Shaping a minibinder against a DUF5615 family PIN-like protein

A surface that combines hydrophobic side chains, positive charges and a beta strand asks several things of a binder at once: to bury the greasy groups, complement the charges and satisfy backbone hydrogen bonds. This was the problem posed to a 67-residue minibinder by a site on a bacterial DUF5615 family PIN-like protein. All structures and effects on binding here were computed from a model's assessment of the interface, and none was measured.

Target sequence: MKLLFDQNISPRLVRRLADIYADSIHIREIGLRDADDSVIWDYAKLHDFTIVSKDSDFQQRSLLYGSPPKFIWLRVGN

Starting binder: QQQQEEEEEELIIRYLKAIAKYEPAYEALLKKGEAQIELVLDPNDEESPEAQVKRRFEELKKAAAQQ

In silico complex, binder last:
Amino acid sequence: MKLLFDQNISPRLVRRLADIYADSIHIREIGLRDADDSVIWDYAKLHDFTIVSKDSDFQQRSLLYGSPPKFIWLRVGN
Amino acid sequence: QQQQEEEEEELIIRYLKAIAKYEPAYEALLKKGEAQIELVLDPNDEESPEAQVKRRFEELKKAAAQQ
Repeated sequence: MKLLFDQNISPRLVRRLADIYADSIHIREIGLRDADDSVIWDYAKLHDFTIVSKDSDFQQRSLLYGSPPKFIWLRVGN
Repeated sequence: QQQQEEEEEELIIRYLKAIAKYEPAYEALLKKGEAQIELVLDPNDEESPEAQVKRRFEELKKAAAQQ
């Protein structure tokens, strides 16, 4: 499974997890760092990424539209 | 601030590594038509990241078995 790390996740995680998640990328690598959540959602769906984010807006989209894409919600940082 | 950020990164890494351990079984359940599978790391949960992943997979297995 390929991970797409959202802007609120450190890009260091791409390197630190490369042995397990070799095809994963950070959103800055594809020029979508300022894109609306709908653009990021559609990109992940089209390219078979699982979104990883701290943002609850993707969780709301997952409830409304279902999978794909899959979403991993990180409720960390407070 | 840097200590808190590093501790957060370690929690995330543990969680994502645990998900990778269950990923083949997770994908099999998805193919059986499980519509919405949320994987949530909650730092306020008393369970470790690994236990949270295991608990979620057991919940999905029970739901699929009742189909």

The binder's first helix laid I12, I13 and L16 against a hydrophobic patch formed by target L3, F5, L13, L17 and L74, while its glutamates paired with target R12, R16, K54 and K70. The binder's first strand made backbone hydrogen bonds with target W73 and R75. Each candidate was made from the template, meaning the best design so far, initially this one.

The first candidate, E8L/E27D/L41M, left predicted affinity about the same. In the binder's helix, L8 traded a salt bridge with target K54 for packing against target V76, while the shorter D27 still paired with target K70. In the strand, M41 kept the backbone bonds but lost leucine's contact with target V76. Gains and losses may have balanced, and the template was retained.

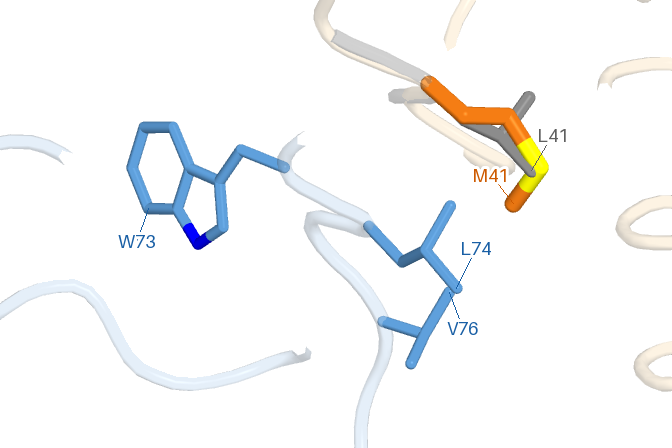
L41M beside target W73, L74 and V76, with the old side chain in gray, the new one in orange and target residues in blue. Dashes in these pictures mark polar contacts in a single prediction; only those that persist from model to model count as bonds in the text.

I37L, in the binder's strand, was predicted to be tolerated. Isoleucine had only grazed target F71, whereas leucine made a backbone hydrogen bond with target W73. That bond brought no clear benefit, and the mutation was not adopted.

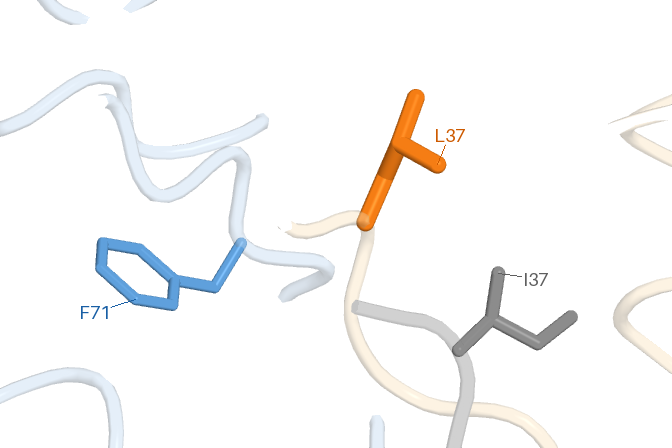
I37L near target F71, with the old binder overlaid on the new pose.

With L30W/Q36L/I37K, predicted affinity hardly moved. W30 in the helix rested against target K70, as leucine had. In the strand, L36 lost glutamine's contact with target L63, while K37 met target G66 and formed a backbone bond with target F71. The contacts were rearranged without evident gain, so the template stood.

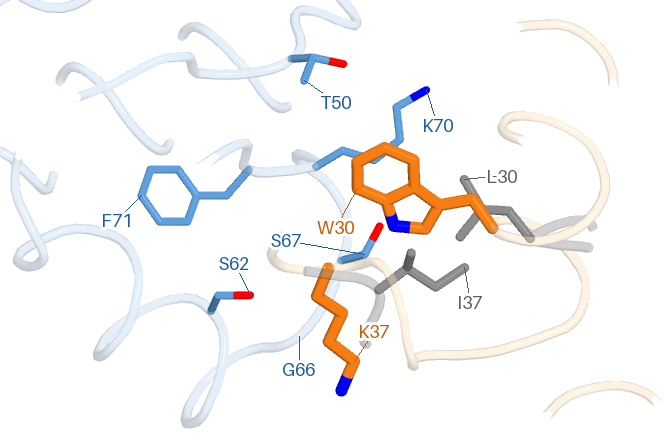
I37K and L30W among target T50, S62, G66, S67, K70 and F71.

E9Y/E27L/A35V was predicted to be neutral and was set aside. Y9 in the helix gave up a hydrogen bond to target S10 and salt bridges with target R12 and R16, lying against those arginines instead. L27 likewise replaced a salt bridge to target K70 with packing, and V35 in the loop lost a backbone bond to target S67. The new packing, with a new bridge from binder E6 to target R12, may have compensated.

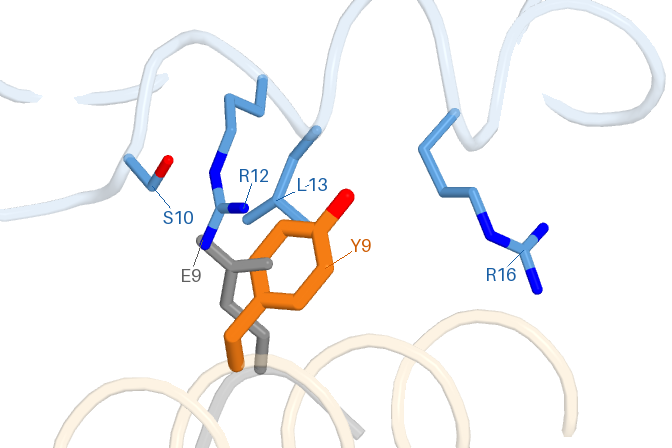
E9Y beside target S10, R12, L13 and R16.

Three helix mutations, K17F/A20Y/L30Q, produced no clear change in predicted affinity. F17 kept contact with target I20 but lost target L17, and Y20 covered target I20 as well as Y21. Q30 only brushed target S67 and K70, where leucine had leaned on the lysine. There appeared to be room for aromatic rings near target I20, but the set was not kept.

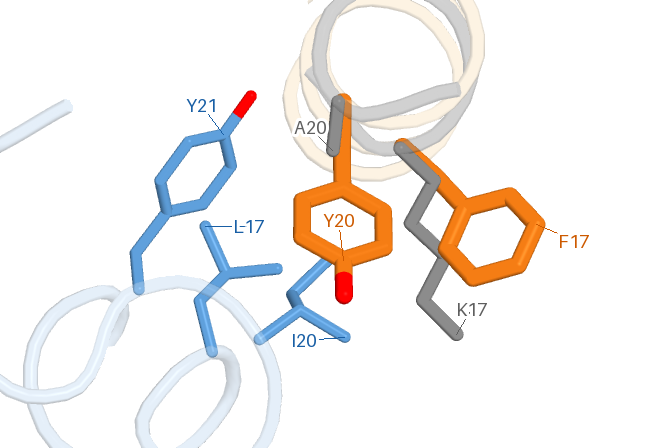
A20Y and K17F beside target L17, I20 and Y21.

Shortening a helix side chain through I13V was predicted to be tolerated. Isoleucine had reached target L13, R16 and L17, while valine, one carbon smaller, reached only R16. The contacts did not explain why this cost so little. The template kept isoleucine.

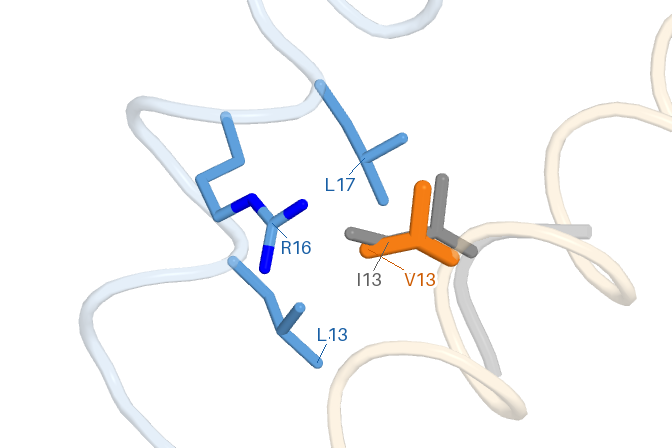
I13V facing target L13, R16 and L17.

K17R left predicted affinity essentially level. Arginine preserved this helix position's packing against target L17 and I20, and added a hydrogen bond to the backbone of target R16 and a salt bridge with target D19. Polar contacts must compete with water, which may be why they added little. The template was unchanged.

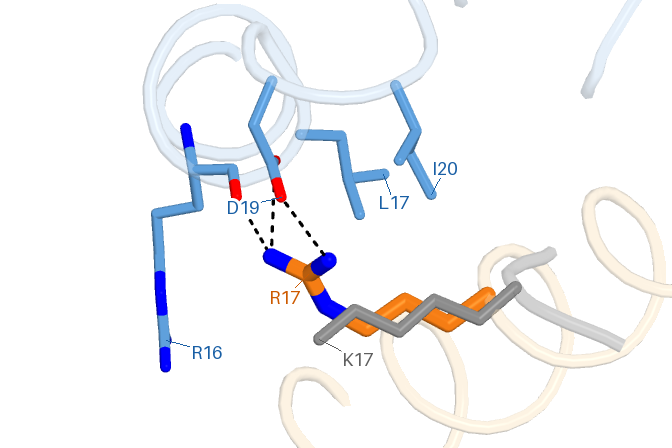
K17R with target R16, L17, D19 and I20.

The candidate E23D/E38Q/V40T was predicted to be tolerated, without displacing the template. The shorter D23 in the helix nearly lost touch with target M1. In the strand, Q38 replaced several glancing contacts with a hydrogen bond to target S62, and T40, similar in shape to valine, still sat against target W73 and R75.

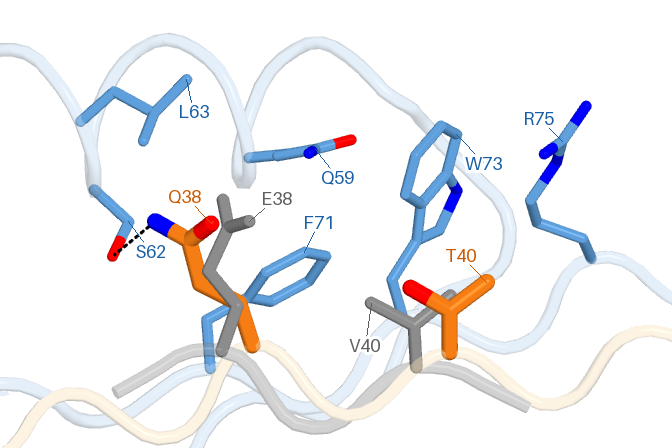
E38Q and V40T near target Q59, S62, L63, F71, W73 and R75.

A20L/Q36V/I37L increased predicted affinity. In the helix, L20 lost alanine's backbone bond to target Y21 but lay against both target I20 and Y21. In the strand, V36 contacted target Q59 and F71 in place of L63, and L37 made backbone bonds with target F71 and W73 while touching I72. Binder E38 also gained contact with target R75.

Valine favors extended backbones and may have helped the two strands pair. However, I37L alone had been neutral and the other mutations were not tested singly, so the credit belonged to the combination. All three entered the new template.

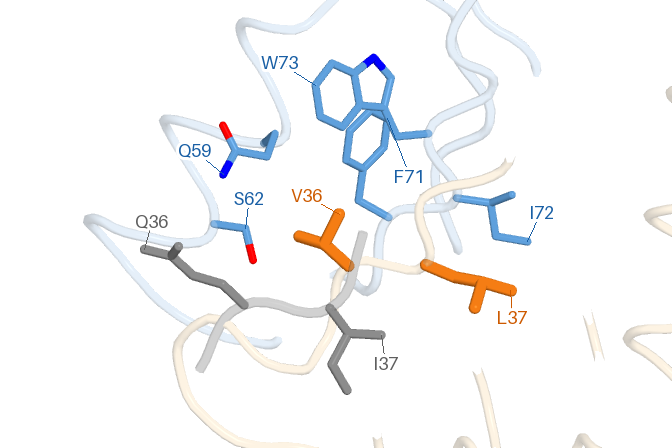
Q36V and I37L near target Q59, S62, F71, I72 and W73, with the old binder overlaid on the new pose.

L30S, in the helix, was predicted to be strongly advantageous. Serine kept leucine's contact with target K70, and the position gained a backbone hydrogen bond to target S67. Packing was lost between binder E9 and target R12 and between binder L37 and target I72. A small side chain probably let the helix approach the target loop, since leucine, tryptophan and glutamine had all lacked this bond. S30 was carried forward in the template.

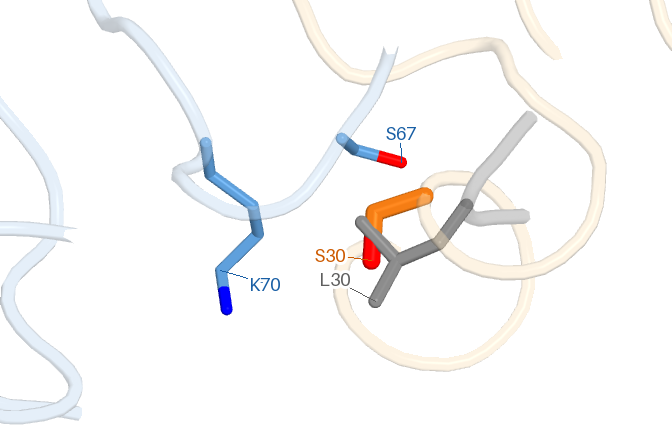
L30S beside target S67 and K70.

With Y26M, predicted affinity decreased sharply. In the template's helix, Y26 nestled against target M1, K70 and I72 and hydrogen-bonded to the backbone of target F71. Methionine kept the first two contacts but lost the third and the hydrogen bond, and binder S30 lost its bond to target S67. A flexible hydrophobic chain seemed a poor substitute for a rigid ring tipped with a hydroxyl, and tyrosine stayed.

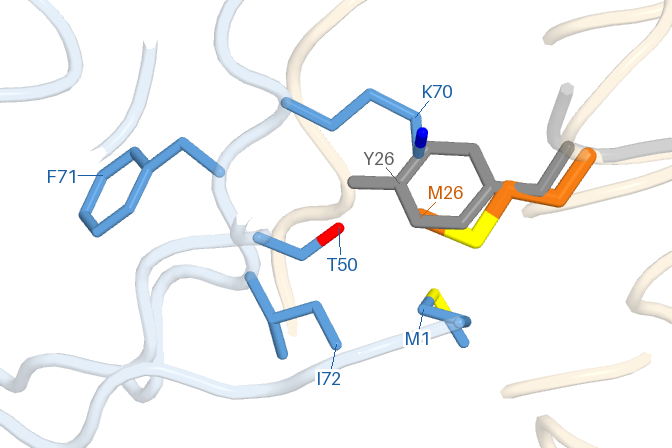
Y26M among target M1, T50, K70, F71 and I72.

The strand mutation V36A was predicted to be damaging. Valine in the template contacted target Q59, F71 and W73, whereas alanine only skimmed target S62 and F71. Removing two methyl groups probably left the aromatic surface less well covered, and a new contact between binder A35 and target S67 did not make up for it. Valine was retained.

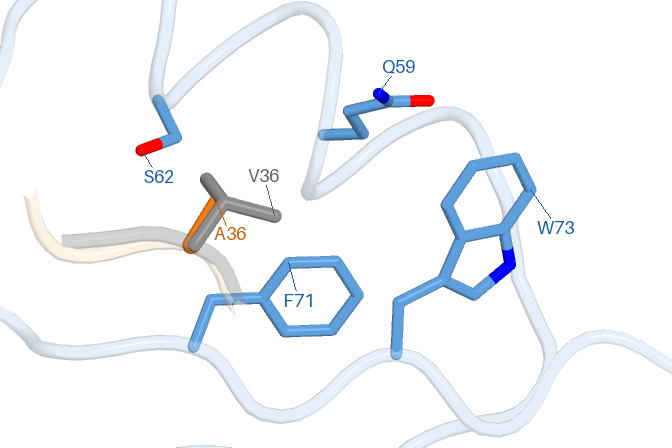
V36A facing target Q59, S62, F71 and W73.

L37D brought a large decrease in predicted affinity and was discarded. Aspartate hydrogen-bonded to target S62, touched target K70 and kept the backbone bond with target F71, but lost the one with target W73. The pose shifted, bringing binder E8 and I12 against target V76 while binder E9 lost target S10. Isoleucine, leucine and lysine had all been accommodated at this position, so aspartate's short, charged side chain and low strand propensity may have disturbed the pairing.

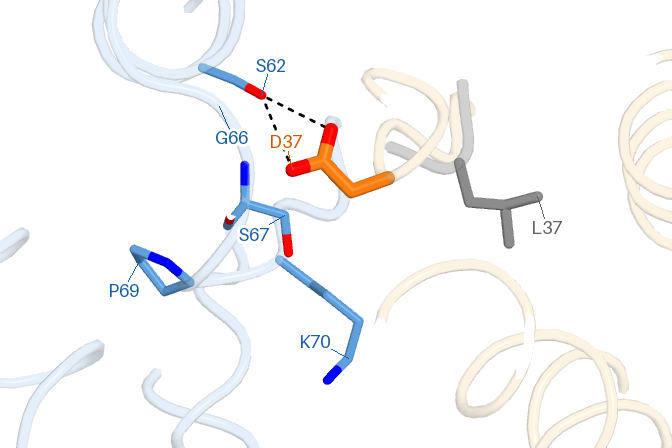
L37D near target S62, G66, S67, P69 and K70, with the old binder overlaid on the new pose.

Y26A was predicted to be severely damaging. Of tyrosine's packing and hydrogen bonding, alanine kept only a faint contact with target M1. Nearby in the helix, binder E27 lost its salt bridge with target K70 and binder S30 its bond to target S67. As with methionine, the losses spread, suggesting that tyrosine helped to position its neighbors. The template remained as it was.

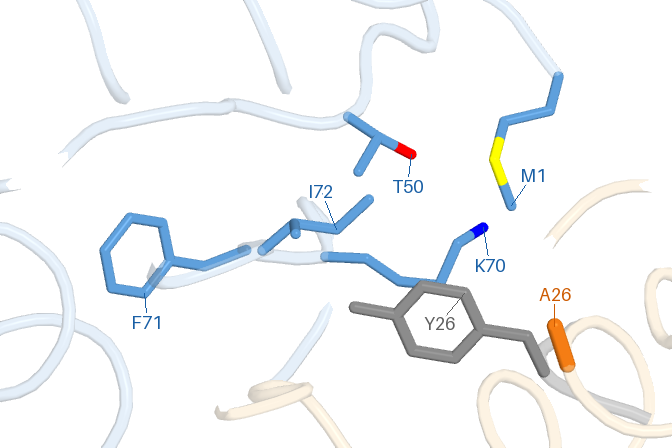
Y26A among target M1, T50, K70, F71 and I72.

After S30Y, predicted affinity decreased steeply. Tyrosine made no lasting contact with the target, giving up both the bond to target S67 and the packing against target K70. This fitted a preference for a small residue here. Tryptophan had been tolerated earlier, but alongside other mutations and in place of leucine, which had no such bond to lose. Serine was kept.

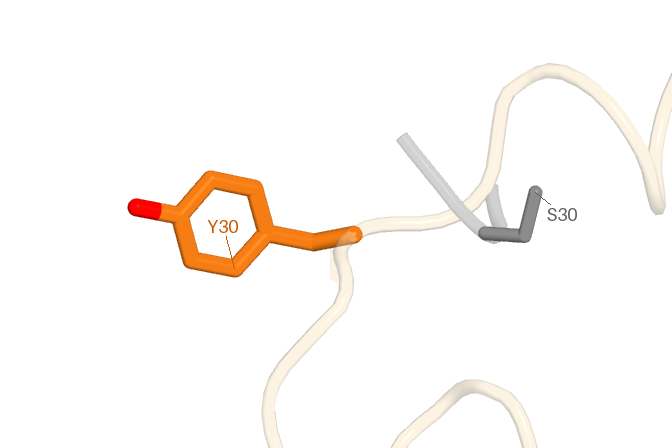
S30Y with the old binder overlaid on the new pose and no target residue near enough to draw.

The combination E23K/A35G/V40D was predicted to be highly damaging and was dropped. K23 in the helix still touched target M1 but no longer bonded to its backbone. G35 in the loop kept its backbone bond with target F71 but lost contact with target K70. D40 in the strand gained a salt bridge with target R75, yet binder R56 came close to that same positive charge. Binder E27 and S30 also lost their polar links to the target. No single mutation could be blamed.

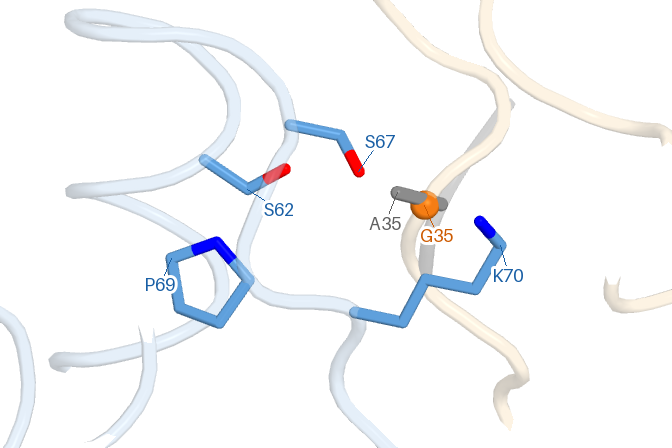
A35G near target S62, S67, P69 and K70.

Y26K greatly decreased predicted affinity and was not adopted. Lysine held none of tyrosine's contacts, while binder E23 let go of target M1 and binder E27 lost its bridge to target K70. Repulsion from that target lysine may have contributed, but the results for uncharged methionine and alanine pointed to the missing ring and hydroxyl as the shared cause.

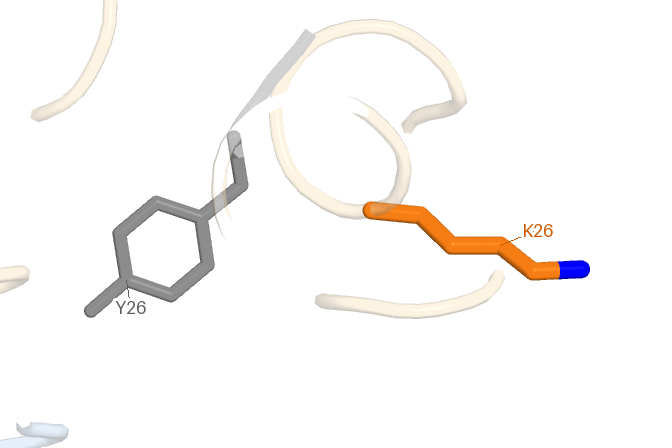
Y26K with the old binder overlaid on the new pose and no target residue near enough to draw.

The best design overall carried A20L/L30S/Q36V/I37L, with a confidently modelled interface and a predicted affinity far above that of the start.

Final binder: QQQQEEEEEELIIRYLKAILKYEPAYEALSKKGEAVLELVLDPNDEESPEAQVKRRFEELKKAAAQQ

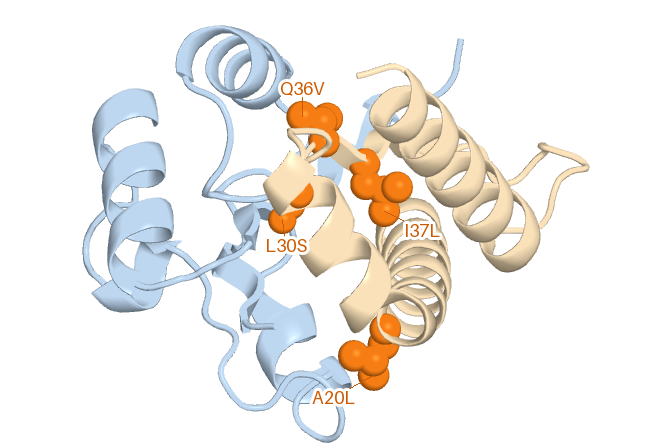
The final complex, with the target in pale blue, the binder in pale orange and side chains that differ from the start as orange spheres.

Taken together, the predictions favored a binder that covered this target's hydrophobic patch with a helix and paired a strand with its backbone. On the helix, binder I12, I13 and L16 supplied the nonpolar core, L20 covered target I20 and Y21, and glutamates at 8, 9, 10 and 27 met the surrounding positive charges, although several of these salt bridges had been exchangeable in the starting design. The clearest preferences were for tyrosine at binder position 26, combining packing with a bond to the backbone of target F71, and for a small serine at position 30 beside target S67.

On the binder's strand, the predictions favored valine at 36 against target F71 and W73, with leucines at 37, 39 and 41 making backbone bonds along target F71, W73, R75 and G77. They argued against replacing binder Y26, swapping S30 for a bulky ring, trimming V36 to alanine, placing aspartate at 37, or combining E23K/A35G/V40D.